Biochemist: One tyrosine stands out on this target, projecting from a helix to meet both the framework and CDR2 of a nanobody. The target is an HPt domain-containing protein from Chitinophaga, possibly just one domain of it.

Target sequence: MSDALYQPRFEFDTRLDSSLYLTYEQNECYALVVFENYVASIQLKLAELEDAVSDKDVSKIDLLAHAHISTYNYVGLSHIAEIMREIRHRVNTYDWDHVKHLTEQARVQTEDASPIISQELERLQLFIKNNQL

Starting nanobody: DVQLVESGGGLVQPGGSLRLSCAASGDTFSIYDMGWYRQAPGKQRELVATIFDTGIIYYADSVKGRFTISRDNAKNTVYLQMNSLRPEDTAVYYCNAEAPDDDGDPAPYWGQGTLVTVSS

A model of the two together, with the target as the first chain:
Amino acid sequence: MSDALYQPRFEFDTRLDSSLYLTYEQNECYALVVFENYVASIQLKLAELEDAVSDKDVSKIDLLAHAHISTYNYVGLSHIAEIMREIRHRVNTYDWDHVKHLTEQARVQTEDASPIISQELERLQLFIKNNQL
Amino acid sequence: DVQLVESGGGLVQPGGSLRLSCAASGDTFSIYDMGWYRQAPGKQRELVATIFDTGIIYYADSVKGRFTISRDNAKNTVYLQMNSLRPEDTAVYYCNAEAPDDDGDPAPYWGQGTLVTVSS
């Protein structure tokens, strides 16, 4: 009974930006589904953006990069969300060398973040199980 | 911008069923994460269910096994099938879409709400 009145909240590794997690009141079960969605979708989403960049399809690049800002922010990869924002600025001025470079950078940083995303997903799963959430 | 219109609320007895619909208009519907929230009198708005662009689903514990969220991207519509309704499900139900604003920050879009009353 008294334990039900207080329960520590899951805290993400500081390499991830927890600002959005705080806005949904540190709902661990929802956060789990958010991370599962990211893992399930990020490779296809990046491939779609890369294809649009290869095709120099300005409107599709703008649409996809815009949507991907949220995708990265929800898992706390705010630095990659900023890359998506910069892609939008550069494509609007037809700066194709920077658009290509930024897209490659997003791929590299997404791959570099994969271990921390996997680690935090596993930690979150264990936290939920161990706290009967 | 996205505009959302809920429908399907009403009065129902405990144990009954209702199906809520949320029609979306505006930008590309299929790239948004969609959800349902509810707000009972005197309480804070709470998340009921989310369906992501991938089709992955979240349910609040209070509705698991009784409510089913689904989306039809061809019709730009999200549904909430509510079965085994209880008096504590009484609330205004709001449809929600999560999409980036003009600056790329996540921003929710809300419908006007539809009232569900579960009363014996």

Structural biologist: That is the target's Tyr30, numbering each chain sequentially rather than by an antibody scheme. CDR2 also lies along the target's Val33 and Asn37, while CDR3 reaches its His66, Ser70, Tyr74 and Arg85. Every structure here is a computer model, and every effect on binding is predicted from those models, not measured.

Biochemist: Start in CDR3. Would P100R likely compromise the nanobody's hold on the target?

Structural biologist: Unlikely; the predicted hold stays about the same. Pro100 rests against the target's His66 and Ser70. Arginine hydrogen-bonds to both, to His66 through backbone, while the binder's Pro106 leaves the target's Tyr74. Gains and losses may cancel. The starting design remains the incumbent, our best so far.

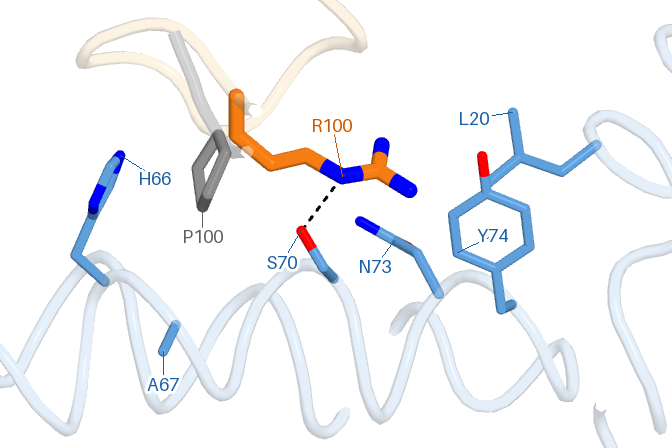
P100R near the target's His66 and Ser70, with the old side chain gray, the new one orange and target residues blue. In every panel, a dashed line is a polar contact in that particular model; the discussion ignores those that don't recur across predictions.

Biochemist: True or false: D103E, also in CDR3, changes binding very little.

Structural biologist: True, as modelled. Aspartate and glutamate make the same backbone hydrogen bond with the target's Arg85, which presumably makes side-chain length unimportant. The binder's Pro106 again loses the target's Tyr74, at no evident cost. The incumbent stays.

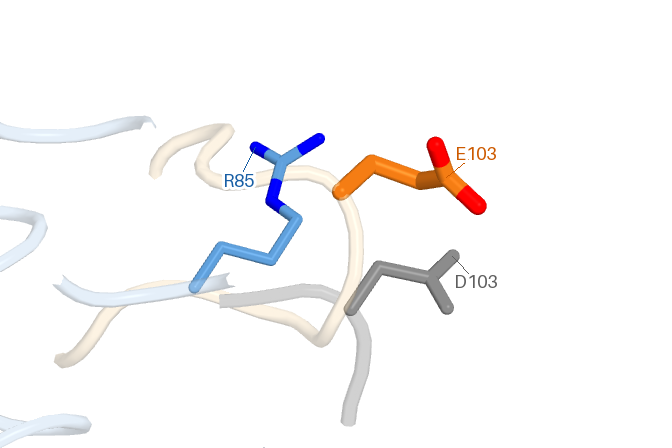
D103E beside the target's Arg85.

Biochemist: Further along that loop, is the D105W variant a poorer binder than the incumbent?

Structural biologist: No, it is predicted to be equivalent, so nothing changes. Asp105 forms a salt bridge with the target's Arg85, whereas tryptophan only grazes the target's Asn73. The bridge seems to contribute little, as is common when charges are exposed to water.

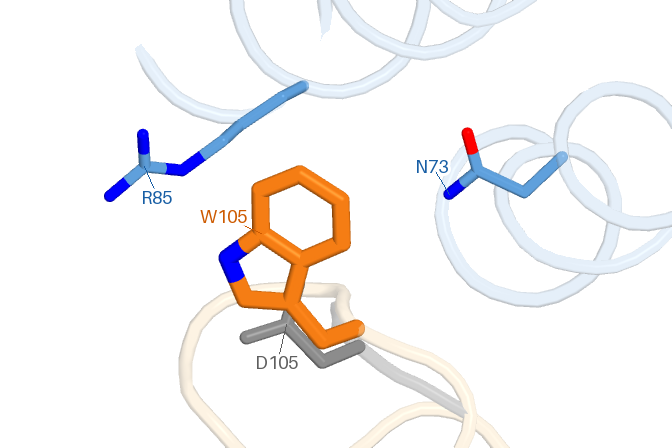
D105W with the target's Asn73 and Arg85.

Biochemist: Would T50I, in CDR2, weaken the hold?

Structural biologist: Probably not; the computed hold is much the same. Threonine and isoleucine are both beta-branched, and both lean on the target's Tyr30. The greasier side chain finds no new partner, and Thr50 stays.

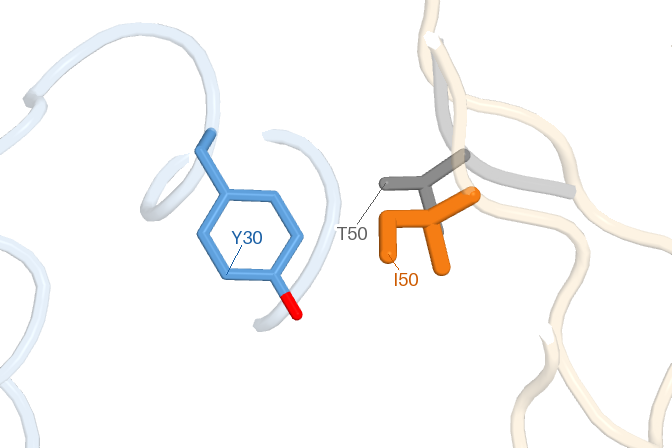
T50I next to the target's Tyr30.

Biochemist: True or false: the CDR2 substitution F52W makes little difference.

Structural biologist: False; predicted binding deteriorates. Phe52 nestles among the target's Tyr30, Val33, Val34 and Asn37. Tryptophan keeps those neighbors and reaches the target's Tyr74 too, so lost contacts cannot explain it. The larger ring may fit the space awkwardly. Phe52 is retained.

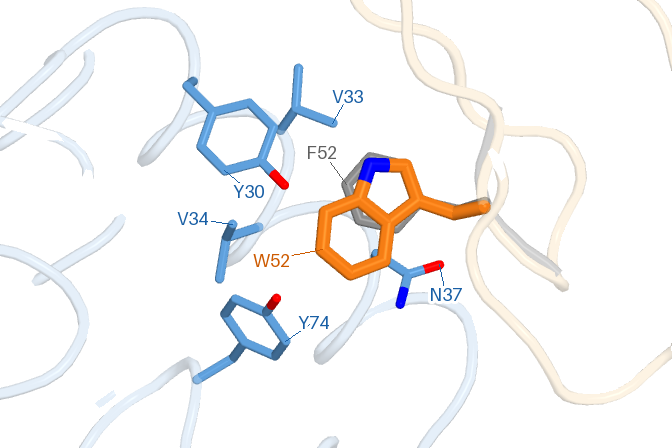
F52W among the target's Tyr30, Val33, Val34, Asn37 and Tyr74.

Biochemist: Does T50W make a poorer binder than the incumbent?

Structural biologist: Yes, a poorer one in the prediction, and it is dropped. Like threonine, tryptophan lies against the target's Tyr30, and it even adds a hydrogen bond there. My inference is that its bulk costs more than the bond returns.

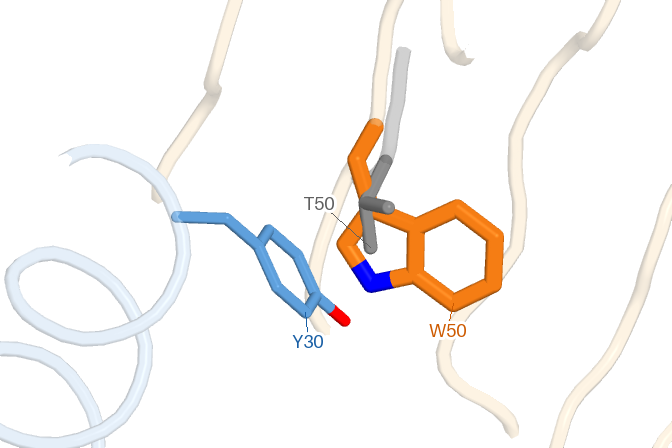
T50W alongside the target's Tyr30.

Biochemist: Over to CDR1. Is Y32D likely to compromise the hold?

Structural biologist: Unlikely; the hold is expected to tighten. Tyr32 has no stable partner on the target, but the shorter aspartate hydrogen-bonds to the target's Ser70 and sits against its Tyr74. The binder's Phe29 also settles on the target's Leu63 and Leu64, and the binder's Asp53 gains a hydrogen bond to the target's Asn37. Replacing the ring may let both loops seat better. This variant becomes the incumbent.

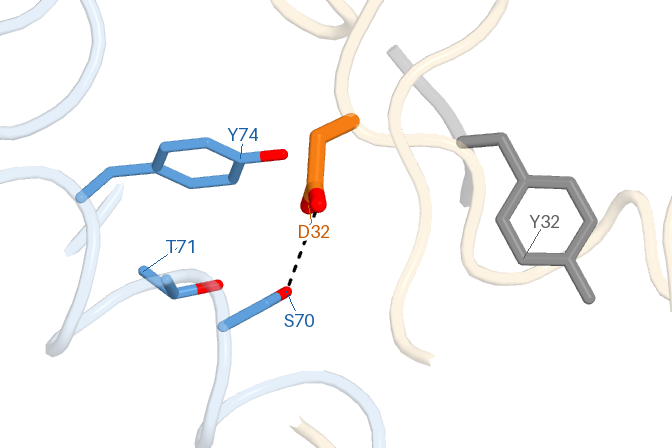
Y32D with the target's Ser70, Thr71 and Tyr74.

Biochemist: With Asp32 in place, true or false: T50I changes binding very little.

Structural biologist: False; this time modelled binding worsens. Isoleucine still touches the target's Tyr30, but the binder's Phe52 loses that ring, its Phe29 loses the target's Leu64, and its Asp53 loses the bond to the target's Asn37. A new hydrogen bond from the binder's Glu98 to the target's Tyr24 apparently cannot compensate. A substitution tolerated in one background can cost in another, and Thr50 stays.

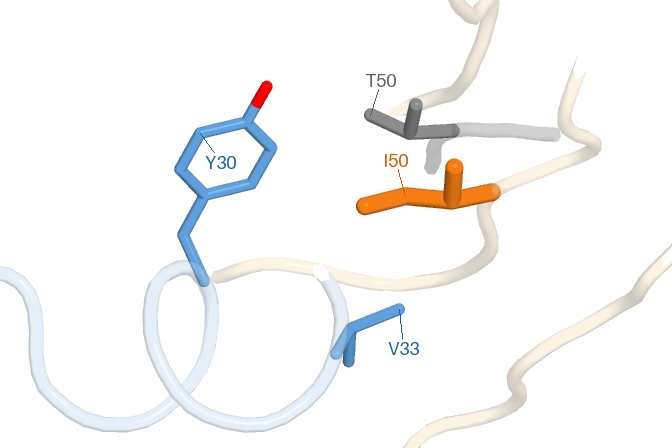
T50I in the Asp32 background, with the target's Tyr30 and Val33.

Biochemist: Is T54N, in CDR2, a poorer binder than the incumbent?

Structural biologist: Yes, it is computed to be poorer. Thr54 hydrogen-bonds to the target's Asn37 and fits against both Asn37 and Ser41. Asparagine keeps only the bond. Next door, the binder's Asp53 loses its own bond to Asn37 and its salt bridge with the target's Lys45. Threonine's compact, branched shape may position this turn, and it is kept.

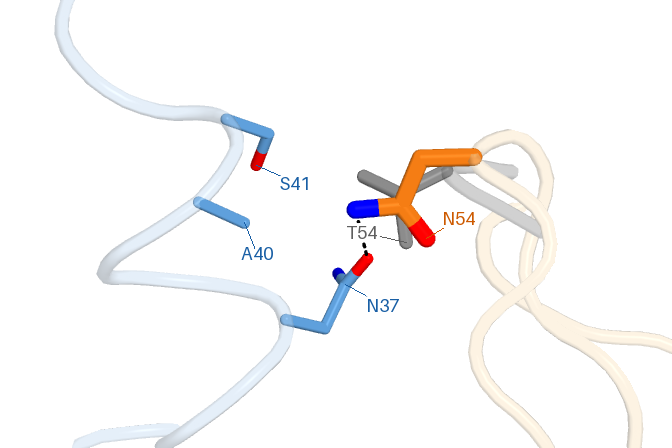
T54N near the target's Asn37, Ala40 and Ser41.

Biochemist: Would I56L, in the same loop, loosen the hold?

Structural biologist: Unlikely; the model favors a tighter hold. Both isomers lie against the target's Glu36 and Asn37, but with leucine the binder's Thr54 gains a backbone hydrogen bond to Asn37. Moving the branch away from the main chain perhaps lets the loop sit closer. Leu56 joins Asp32 in the new incumbent.

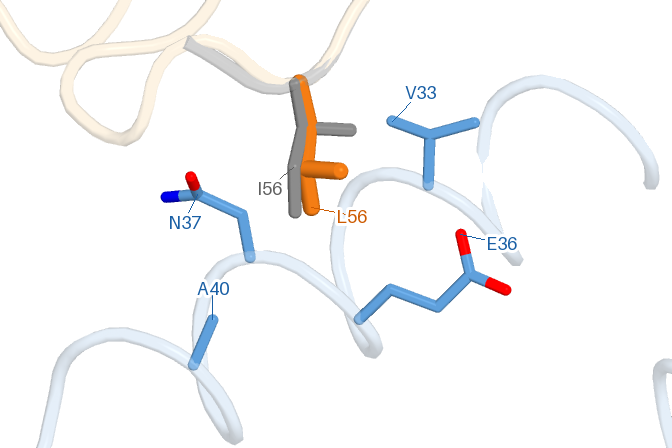
I56L with the target's Val33, Glu36, Asn37 and Ala40.

Biochemist: True or false: L56F leaves binding much as it is.

Structural biologist: False; binding is predicted to decline. Phenylalanine keeps the target's Glu36 but trades Asn37 for Ala40. The binder's Thr54 loses its backbone bond to Asn37 and its own contact with Ala40. The ring seems to crowd its neighbor, so Leu56 remains.

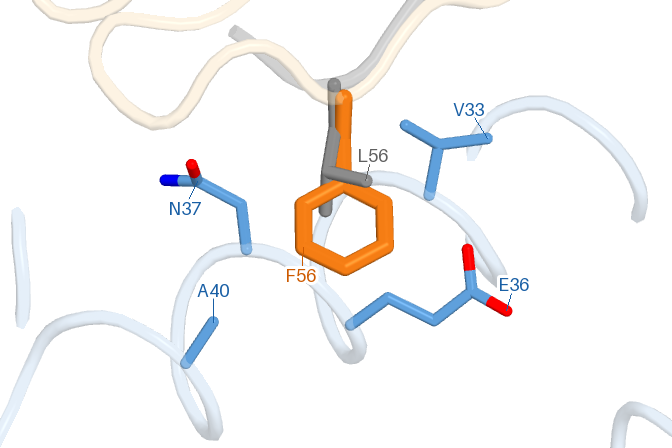
L56F with the target's Val33, Glu36, Asn37 and Ala40.

Biochemist: Back in CDR3, does P100D give a poorer binder?

Structural biologist: Yes, far poorer by prediction, and it is rejected. Aspartate keeps the target's His66 but not its Ser70. Other contacts shift: the binder's Asp32 leaves the target's Tyr74 and pairs with its Lys45, the binder's Phe29 swaps the target's Leu64 for His66, and the binder's Asp53 loses its bond to the target's Asn37. Arginine was tolerated here in the starting design, so I suspect the extra negative charge in an already acidic loop more than the loss of proline.

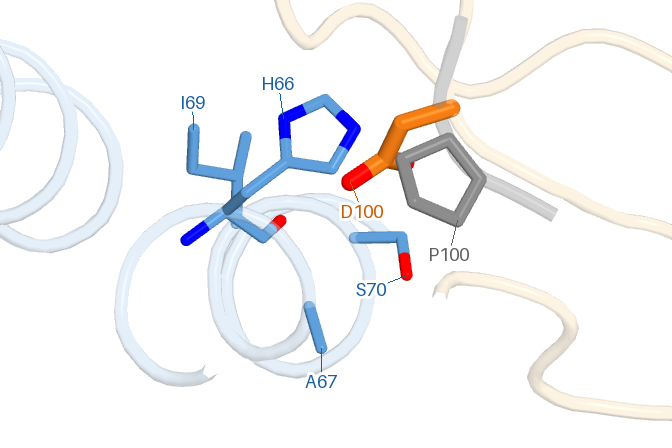
P100D near the target's His66, Ala67, Ile69 and Ser70.

Biochemist: Would E98I, near the base of CDR3, compromise the hold?

Structural biologist: Unlikely; the computed hold strengthens. Glu98 hydrogen-bonds to the target's Tyr74, whereas isoleucine gives that ring a nonpolar surface. The binder's Asp33 takes over the bond to Tyr74 and its Asp105 gains one to the target's Asn73, though its Thr54 slips off the target's Ala40. The tyrosine plausibly gains by having both its ring covered and a polar partner. Ile98 is carried forward in the incumbent.

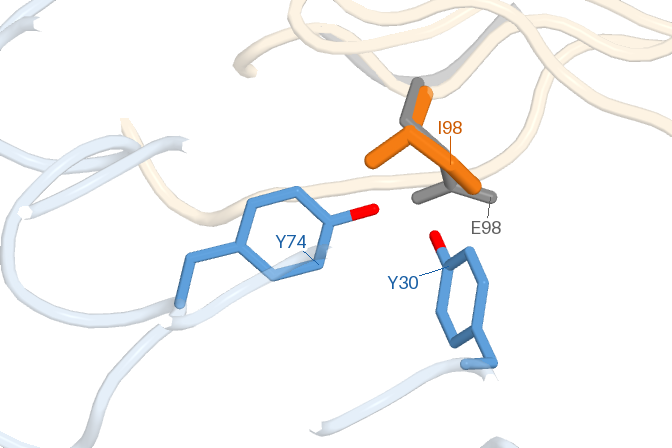
E98I with the target's Tyr30 and Tyr74.

Biochemist: True or false: D105G has little effect on binding.

Structural biologist: True, according to the model. Glycine gives up the hydrogen bond to the target's Asn73 and the salt bridge with its Arg85, merely brushing those residues and Ile69. As with tryptophan, the aspartate looks dispensable, but with no gain the incumbent keeps it.

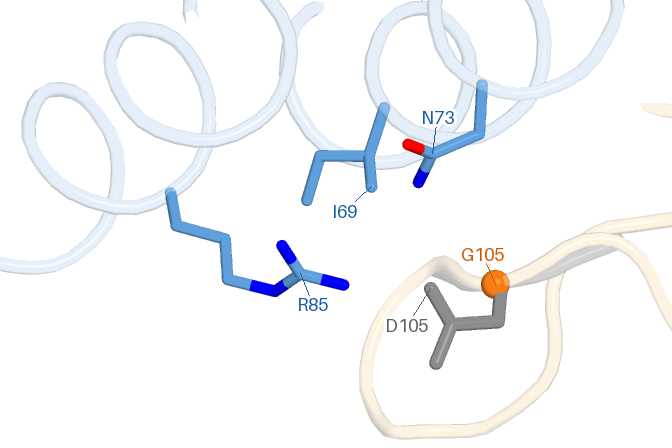
D105G near the target's Ile69, Asn73 and Arg85.

Biochemist: Is the CDR3 variant A107K a poorer binder than the incumbent?

Structural biologist: Yes, much poorer, the prediction says. Ala107 makes no lasting contact, and lysine only skims the target's Tyr24. The flanking binder residues Pro106 and Pro108 engage Tyr24, while the binder's Phe29 and Ser30 lose the target's Leu64 and Ala67, and its Thr54 loses the backbone bond to the target's Asn37. Lysine's own contacts explain little; the whole nanobody may shift. Ala107 stays.

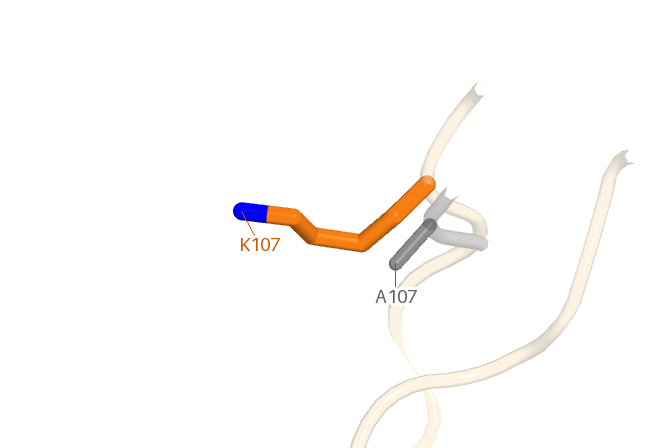
A107K, with no target residue close enough to be drawn.

Biochemist: Would F52H, back in CDR2, weaken the hold?

Structural biologist: Yes, the predicted hold weakens sharply. Histidine keeps the target's Asn37 but loses its Tyr30, Val33 and Val34. The CDR1 contacts with the target's Leu64 and Ala67 also go, as does the bond from the binder's Asp53 to Asn37. A smaller, polar ring probably covers this hydrophobic patch poorly. Phe52 is kept, having outranked both a larger ring and a smaller one.

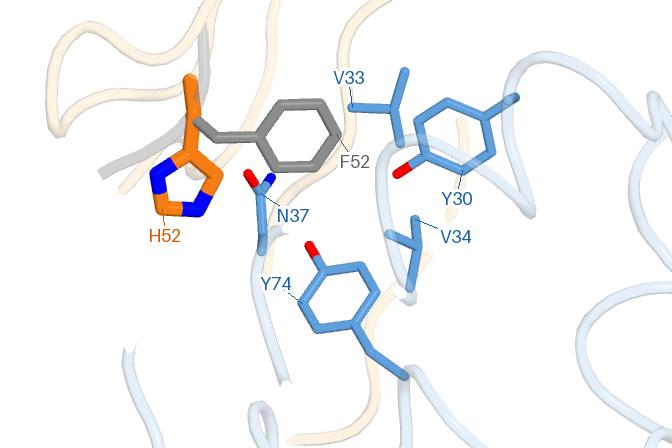
F52H among the target's Tyr30, Val33, Val34, Asn37 and Tyr74.

Biochemist: True or false: G104L, in CDR3, hardly alters binding.

Structural biologist: False; modelled binding deteriorates greatly. Gly104 makes a main-chain to main-chain hydrogen bond with the target's Ser70. Leucine loses it and leans on the target's Arg85 instead. The binder's Asp101 also loses its backbone bond to the target's His66, although the binder's Phe29 picks up the target's Ala67. Glycine probably permits a close approach or a turn that leucine cannot match. The incumbent stands.

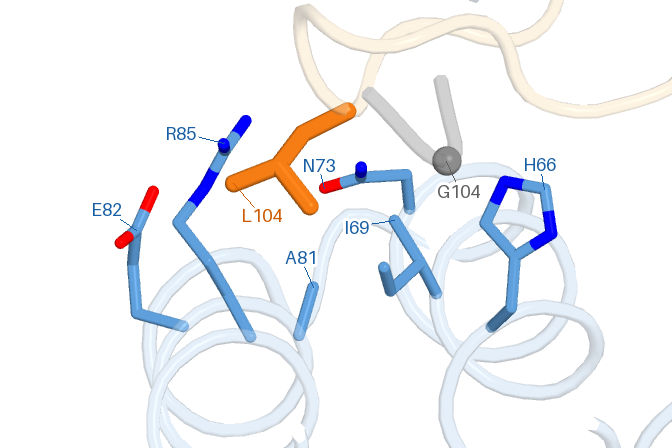
G104L with the target's His66, Ile69, Asn73 and Arg85.

Biochemist: Does Y58D, in CDR2, make a poorer binder?

Structural biologist: Yes, it is expected to bind less well. Tyr58 hydrogen-bonds to the target's Asn27 and spreads over its Cys29, Tyr30 and Val33. Aspartate retains only Val33, and seems too short and too polar for that surface. Tyr58 stays.

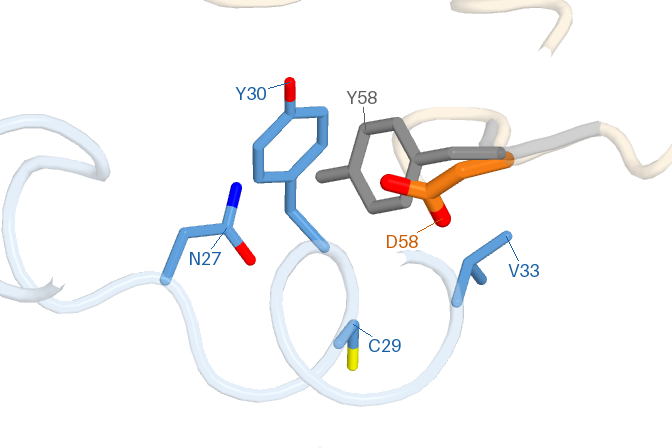
Y58D with the target's Asn27, Cys29, Tyr30 and Val33.

Biochemist: Which design comes out best over all the rounds?

Structural biologist: The one carrying Y32D, I56L and E98I. It is predicted to bind far better than the start, with a confidently modelled interface.

Final nanobody: DVQLVESGGGLVQPGGSLRLSCAASGDTFSIDDMGWYRQAPGKQRELVATIFDTGLIYYADSVKGRFTISRDNAKNTVYLQMNSLRPEDTAVYYCNAIAPDDDGDPAPYWGQGTLVTVSS

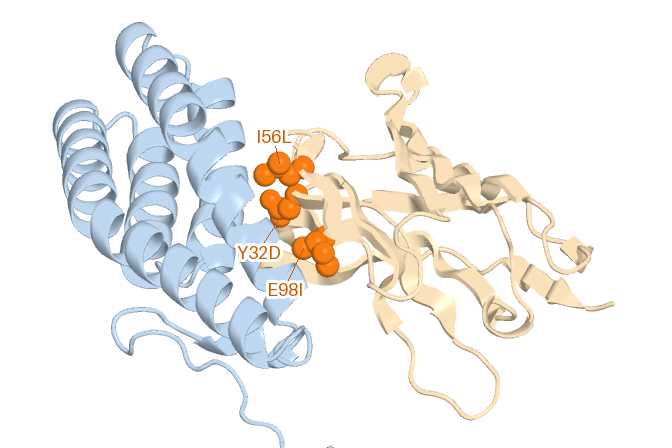
The final complex, with the target pale blue, the binder pale orange and the side chains that differ from the start as orange spheres.

Biochemist: So what does this target want from a binder?

Structural biologist: The predictions favor aromatic cover for the target's Tyr30 and Val33, supplied by the binder's Phe52 and Tyr58, with a small threonine at binder position 50. Around the target's Asn37, they favor Thr54 and Leu56 in the binder, an arrangement that preserves the binder's Asp53 salt bridge to the target's Lys45. The target's Tyr74 is best served by a short, hydrogen-bonding aspartate at binder position 32, which also reaches the target's Ser70, and a nonpolar isoleucine at 98. Along the target's His66 and Ser70, they favor keeping the binder's Gly104 and its backbone bond, while binder positions 103 and 105 tolerate the changes tried.

In the binder, the predictions argue against tryptophan at 50 or 52, histidine at 52, asparagine at 54, phenylalanine at 56, aspartate at 58 or 100, leucine at 104 and lysine at 107, and against isoleucine at 50 once Asp32 is present. Overall, they favor side chains that fit their own site while leaving the neighboring loops seated.